The target is an Asp23/Gls24 family envelope stress response protein from Clostridia: MKIMLKKLMKNRNKNRNRKTEKMWKVMNLSDIQGKFEISNDVLISLVSHVLDEIEGLQPGTSSGFARWGRKSIRVKQEDQGVIVEVRVIADYGVAIHKAAEEAVEKISSKIQEITGLKVSEIRIKVEGVNYE

The starting antibody Fv, numbered sequentially along each chain: VH: DVQLQESGPSLVKPSQTLSLTCSVTGDSITRRDWSWIRKFPGNRLEYMGYVSKNYNTYYNPSLKSRISITRDTSKNQYYLDLNSVTTEDTATYYCANGRLKYWGQGTLVTVSA VL: DIVLTQSPATLSVTPGNSVSLSCRASQSVYVNFHWYQQKSHESPRLLIKFILFPVSGIPSRFSGSGSGTDFTLSINSVETEDFGMYFCQQSESDPFTFGGGTKLEIK

The two are predicted to dock like this:
Amino acid sequence: MKIMLKKLMKNRNKNRNRKTEKMWKVMNLSDIQGKFEISNDVLISLVSHVLDEIEGLQPGTSSGFARWGRKSIRVKQEDQGVIVEVRVIADYGVAIHKAAEEAVEKISSKIQEITGLKVSEIRIKVEGVNYE
Amino acid sequence: DVQLQESGPSLVKPSQTLSLTCSVTGDSITRRDWSWIRKFPGNRLEYMGYVSKNYNTYYNPSLKSRISITRDTSKNQYYLDLNSVTTEDTATYYCANGRLKYWGQGTLVTVSA
Amino acid sequence: DIVLTQSPATLSVTPGNSVSLSCRASQSVYVNFHWYQQKSHESPRLLIKFILFPVSGIPSRFSGSGSGTDFTLSINSVETEDFGMYFCQQSESDPFTFGGGTKLEIK
Repeated sequence: MKIMLKKLMKNRNKNRNRKTEKMWKVMNLSDIQGKFEISNDVLISLVSHVLDEIEGLQPGTSSGFARWGRKSIRVKQEDQGVIVEVRVIADYGVAIHKAAEEAVEKISSKIQEITGLKVSEIRIKVEGVNYE
Repeated sequence: DVQLQESGPSLVKPSQTLSLTCSVTGDSITRRDWSWIRKFPGNRLEYMGYVSKNYNTYYNPSLKSRISITRDTSKNQYYLDLNSVTTEDTATYYCANGRLKYWGQGTLVTVSA
Repeated sequence: DIVLTQSPATLSVTPGNSVSLSCRASQSVYVNFHWYQQKSHESPRLLIKFILFPVSGIPSRFSGSGSGTDFTLSINSVETEDFGMYFCQQSESDPFTFGGGTKLEIK
């Protein structure tokens, strides 16, 4: 069963800021076909929100205060799905594999829930561990 | 849940040091970064600085020669010291975690002769 | 420092109507942009993180939008409990900075 919502593309300039690959999802609502596109910045905001809620992982940036964003999160939209790469530093005493599993599960779930996009790969790169 | 409460004097004389305590309950102070923020009369908010879970500090450059943020893990408290205050330091002072999700109730500090 | 300019300074609204509050950054803050509410005699309350995402417990009538330098907080069907101050905040560059606030008041 397909739901079609037909909608003309209105703004080709909308996504040129970030080498965003044009990835359109076709939605069919009865006899109407619709299209939408999700920018990489929206996906990065979503991933940032998810990671901000996970205990024991910090952004893998060189800045003093922890901030998620373009230095620690990269997103790529391909035909097979969304690829997410996150660079982190683990807190002292954290079970890194458990924190990474939570990150993968929550990122994948939230992207699919909010955008309907398939997630093909999530890479958690642990770049260090805080020592205390 | 995590709760924060500021304590300290409500009146400080010019040229003295303003010293405030934030008491944290519901979590260990060692697991988070901790911040101080102040709100001036007229609703202007200023981020003052933080102490990280790794004891690193960051201080707003507007305050860096006057400010110190420290913590005491045995008491689960962290502290603000602001030296050489003037009447322009009159504000409501808030403690908060590093991500500014959990806030204390705020304490008004008046700097007056 | 990154300057955040909020407009309008005061917004008068009849409950049930919808409003939009604006915040503009002096340079790009990318996704590191957040909204706070502060009611009278209360501490600031985080509403929206990373431009778009309400914190748990925030009513669905609150939403955020924007990118880069221009951001909007929208409140659909304002309720009497929504009156107070709203502040934007950036976490892209040190020091963190806040906007000057928008006061939402009853018309």

Every structure and every effect on binding here is a computational prediction, not a measurement.

## Design 1: light 50 and 94

With light F50V and D94I, the complex is predicted to be much less stable. No reliable pose emerges. Light Phe50 had rested against the target's Ser45, Ser48, His49, Asp52 and Trp68, a patch that valine is probably too small to cover. Light Asp94 also gives up a salt bridge with target Arg67, so either mutation could be responsible.

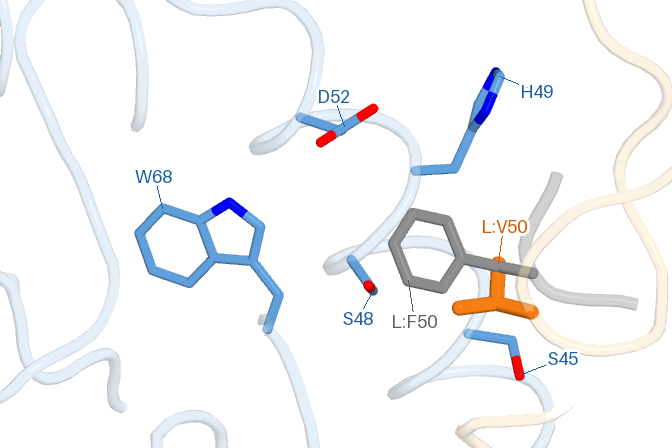
Light F50V near target Ser45, Ser48, His49, Asp52 and Trp68, with the old side chain gray, the new one orange and the target blue. Throughout, dashed lines are the polar contacts of just the one model drawn; the text goes by what most predictions agree on, which may be fewer bonds.

## Design 2: light 91 and 96

Light S91G and F96L outperform the running best in predicted binding, and both carry forward. In CDR-L3, Gly91 loses serine's backbone hydrogen bond to target Arg67, while Leu96 keeps the contact with target Phe65. Light Val31 also reaches target Asp41. Smaller side chains may let the loop settle more comfortably.

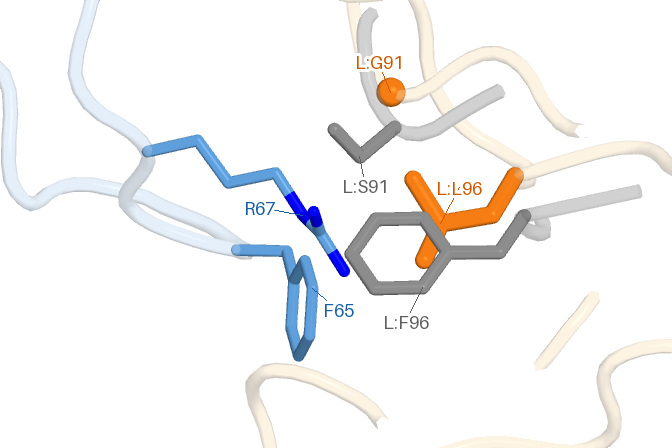
Light S91G and F96L with target Phe65 and Arg67.

## Design 3: heavy 50 and 98, light 31

Heavy Y50I and G98V with light V31Y are worth a look: they impair predicted binding. Heavy Ile50 still lies against target Gly64 and Phe65 but cannot make tyrosine's hydrogen bonds to their backbone. Heavy Val98 adds little, and light Tyr31 trades target Ile44 for Val42.

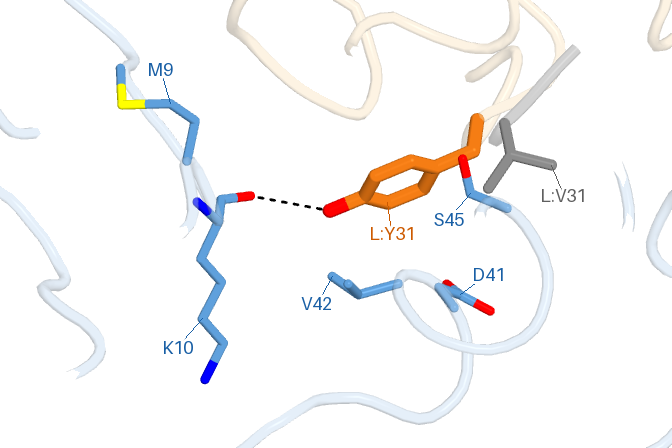
Light V31Y with target Met9, Lys10, Asp41, Val42 and Ser45, the old binder overlaid on the new pose.

## Design 4: light 50 and 92

Light F50L with E92S probably makes a far worse binder. Again, no dependable pose appears. Leucine stays hydrophobic but lacks light Phe50's broad face, and serine cannot replace light Glu92's salt bridge to target Arg70.

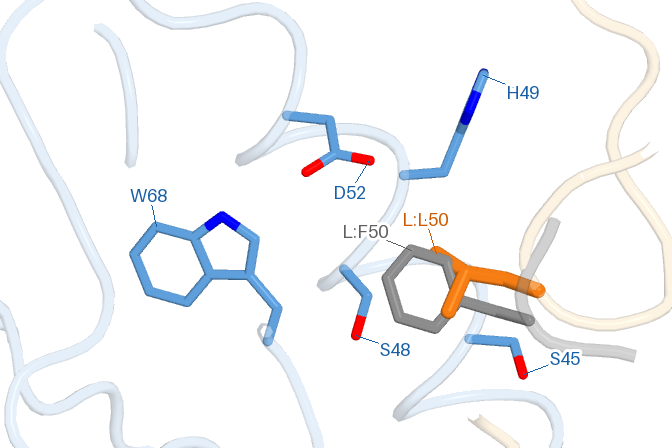
Light F50L with target Ser45, Ser48, His49, Asp52 and Trp68.

## Design 5: light 52 and 94

What light L52V and D94Q do to predicted binding is weaken it sharply. Shortening light Leu52 removes its contact with target Val42, and light Phe50 slips off target Ser45, suggesting a looser hold on this helix. Light 94 only grazes the target before and after.

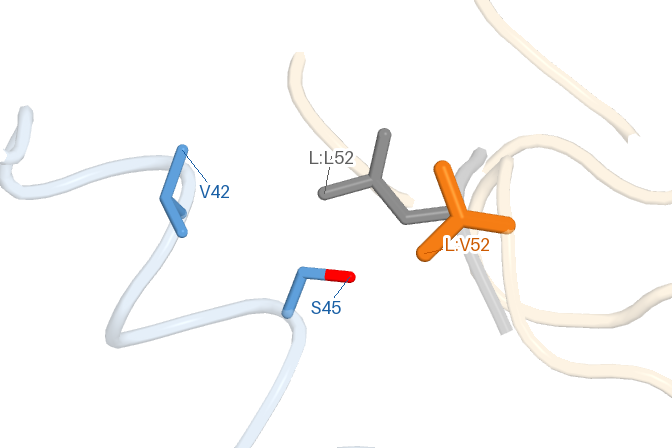
Light L52V with target Val42 and Ser45.

## Design 6: heavy 53 and light 53

As far as predicted binding goes, heavy K53S with light F53N is beneficial, and the pair joins the running best. Light Phe53 had leaned on target Ser45, Leu46 and His49. Asparagine keeps His49 and hydrogen-bonds to both the backbone and side chain of Ser45, plausibly a better match for this partly polar surface. The pair gains even though heavy 53 loses its salt bridge to target Asp91.

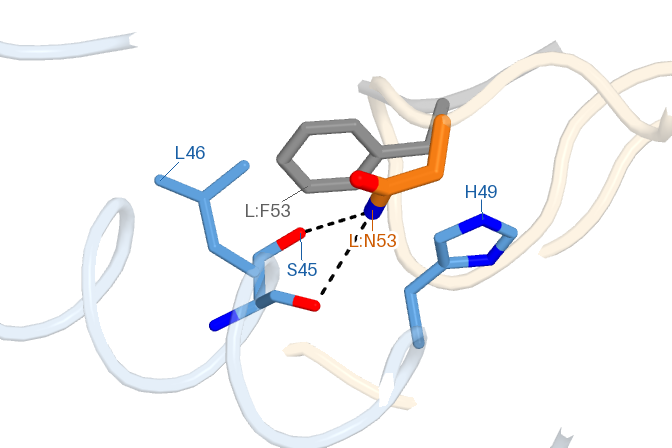
Light F53N with target Ser45, Leu46 and His49.

## Design 7: light 30 and 53

Give the binder light Y30Q and N53D, and the modelled complex becomes far less stable. Light Gln30 keeps tyrosine's contact with target Arg70 and adds a hydrogen bond. Light Asp53 pairs with target Lys110 but abandons Ser45 and His49. Losing asparagine's hydrogen-bond donor may cost more than the new salt bridge returns.

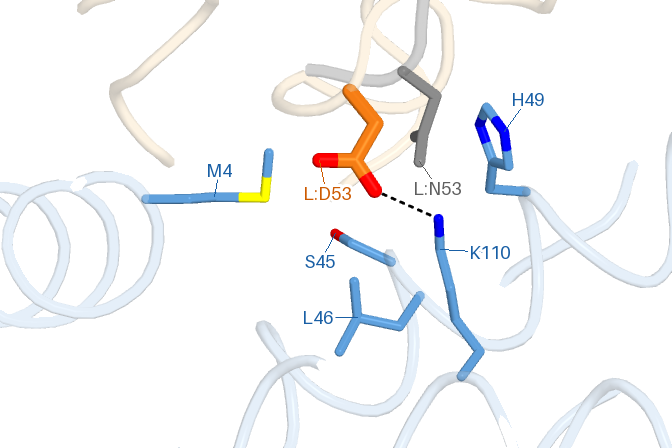
Light N53D with target Met4, Ser45, Leu46, His49 and Lys110.

## Design 8: heavy 32, light 31 and 92

Heavy R32V with light V31P and E92L falls far below the running best in predicted binding. The pose shifts. Light Pro31 exchanges target Asp41 for Gly69, light Leu92 cannot keep glutamate's salt bridge to target Arg70, and heavy 32 loses its faint contact with target Gln58. Proline's rigidity and the lost charges are both plausible causes.

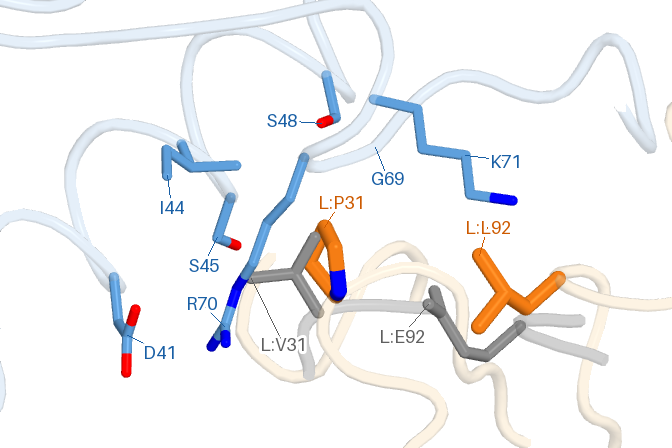
Light V31P and E92L with target Asp41, Ile44, Ser45, Ser48, Gly69, Arg70 and Lys71.

## Design 9: heavy 98 and light 31

Heavy G98L and light V31W merit a look, as they reduce predicted binding. Both reach further: heavy Leu98 meets target Ala66 and Arg67, while light Trp31 leaves target Asp41 for Gly69, Arg70 and a hydrogen bond to Ser48. However, light Lys49, Phe50 and Leu52 lose their packing against target Asp52, Trp68 and Val42, respectively. The added bulk may displace better contacts.

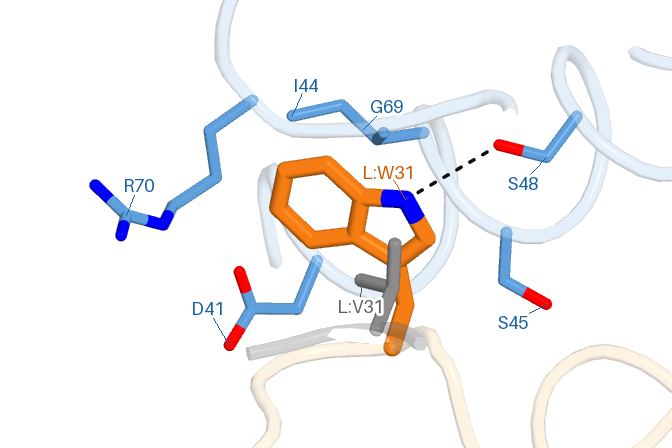
Light V31W with target Asp41, Ile44, Ser45, Ser48, Gly69 and Arg70.

## Design 10: heavy 50 and 101, light 53

Heavy Y50V and K101R with light N53K likely give a worse binder. Each removes a polar link. Heavy Val50 touches target Phe65 but loses the hydrogen bond to Gly64's backbone, heavy Arg101 drops lysine's salt bridge to target Glu53, and light Lys53 gives up the hydrogen bonds to target Ser45.

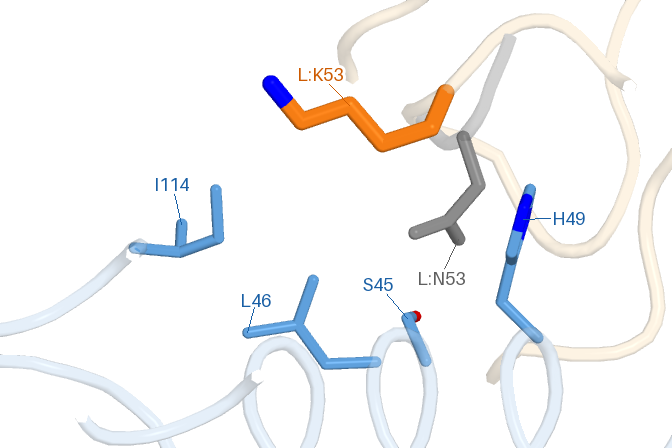
Light N53K with target Ser45, Leu46, His49 and Ile114.

## Design 11: heavy 30, light 52 and 53

The effect of heavy T30S with light L52K and N53Y is to weaken predicted binding. Light Lys52 leaves target Val42 and Ser45, where leucine's hydrophobic side chain seems better suited. Light Tyr53 covers target Ser45, Leu46 and His49 without asparagine's hydrogen bonds. Heavy 30 stays peripheral.

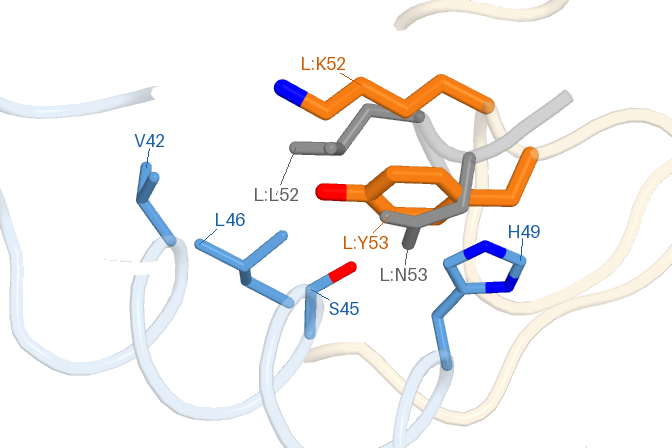
Light L52K and N53Y with target Val42, Ser45, Leu46 and His49.

## Design 12: heavy 32, light 54 and 94

For predicted binding, heavy R32K with light P54L and D94L is beneficial, and all three carry forward. Heavy Lys32 forms a salt bridge with target Glu55, where arginine had been only brushing Gln58. Light Leu94 swaps aspartate's salt bridge to target Arg67 for hydrophobic contact with Phe65, and light Glu92 takes over Arg67, so that charge keeps a partner. Light 54 remains marginal.

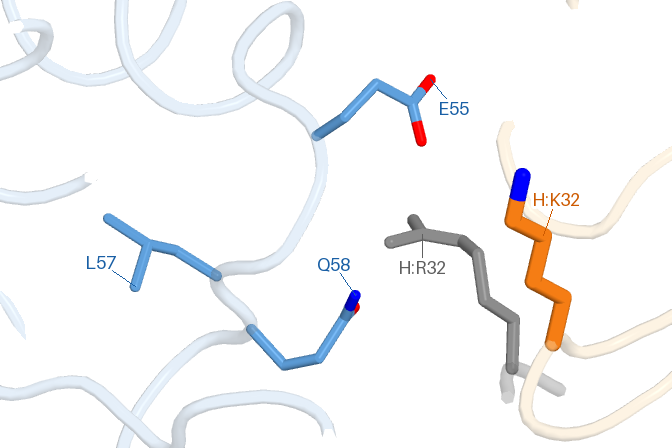
Heavy R32K with target Glu55, Leu57 and Gln58.

## Design 13: heavy 99, light 32 and 53

Assuming the binder acquires heavy R99K with light N32Y and N53F, the complex is expected to be much less stable. Heavy Lys99 keeps the salt bridge to target Asp52 but loses arginine's hydrogen bond to Gln58. Light Tyr32 and Phe53 forfeit hydrogen bonds to the backbone of target Trp68 and Ser45, respectively. Tyr32 bonds to target Arg70's backbone instead and lies against Trp68, possibly crowding light Phe50 off it.

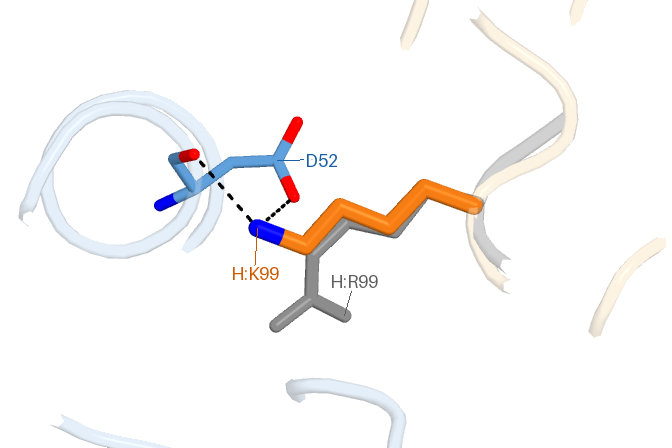
Heavy R99K with target Asp52, the old binder overlaid on the new pose.

## Design 14: light 49 and 52

Light K49L and L52V trail the running best by a wide margin in predicted binding. Light Lys49, a framework residue, had formed salt bridges with target Asp52 and Glu53, which leucine cannot do. Light Val52 again falls short of target Val42. The pose shifts, perhaps because both ends of this helical patch lose support.

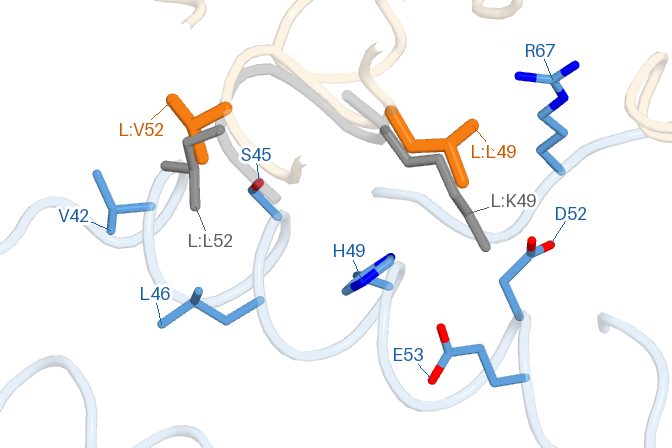
Light K49L and L52V with target Val42, Ser45, Leu46, His49, Asp52, Glu53 and Arg67.

## Design 15: light 30, 50 and 92

Light Y30F, F50L and E92D are worth examining: they severely impair predicted binding. Light Phe30 touches more of the target, and light Asp92 moves its salt bridge from target Arg67 to Arg70. Light Leu50 keeps a backbone hydrogen bond to target Ser45 but packs against only Ser48 and His49, losing Asp52 and Trp68. That shrunken footprint is a likely contributor.

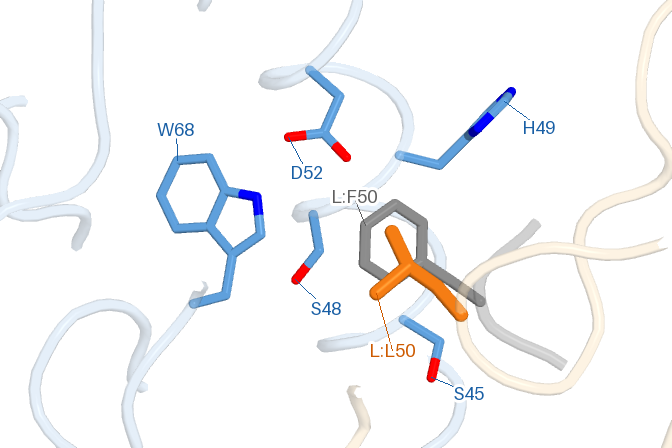
Light F50L with target Ser45, Ser48, His49, Asp52 and Trp68.

## What the target wants

Design 12 is the overall best, with a confidently modelled interface and far better predicted binding than the start. It carries heavy R32K and K53S, plus light F53N, P54L, S91G, D94L and F96L.

Its sequence is: VH: DVQLQESGPSLVKPSQTLSLTCSVTGDSITRKDWSWIRKFPGNRLEYMGYVSSNYNTYYNPSLKSRISITRDTSKNQYYLDLNSVTTEDTATYYCANGRLKYWGQGTLVTVSA VL: DIVLTQSPATLSVTPGNSVSLSCRASQSVYVNFHWYQQKSHESPRLLIKFILNLVSGIPSRFSGSGSGTDFTLSINSVETEDFGMYFCQQGESLPLTFGGGTKLEIK

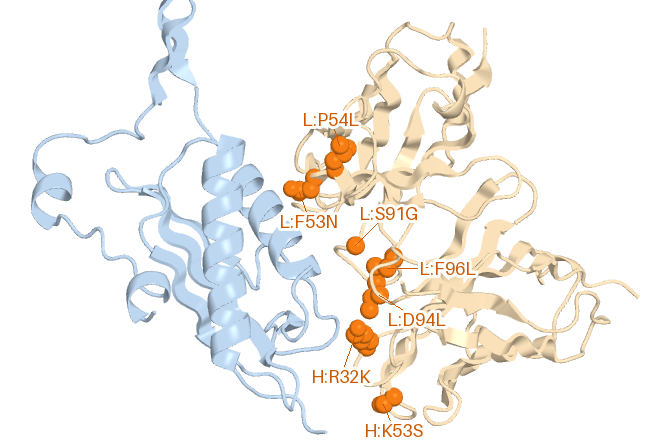
The final complex, target pale blue and binder pale orange, with side chains that differ from the start as orange spheres.

Mutations always come in groups here, so preferences at single positions are inferences. Along the target helix from Asp41 to Glu53, the predictions favor a compact valine at light 31, a broad aromatic ring at light 50 that also reaches target Trp68, leucine at light 52 against target Val42, and asparagine at light 53 to hydrogen-bond with target Ser45.

They favor positive charges at light 49, heavy 99 and heavy 32, facing the target's acidic Asp52, Glu53 and Glu55. Along the target loop, they favor leucines at light 94 and 96 against Phe65, glutamate at light 92 for Arg67, asparagine at light 32 for Trp68's backbone, and tyrosine at light 30 against Arg70.

The predictions argue against shrinking light 50 or 52, enlarging light 31 or heavy 98, and removing the charge at light 49 or 92. Extra contacts tend not to help when they come at the expense of light Phe50's fit.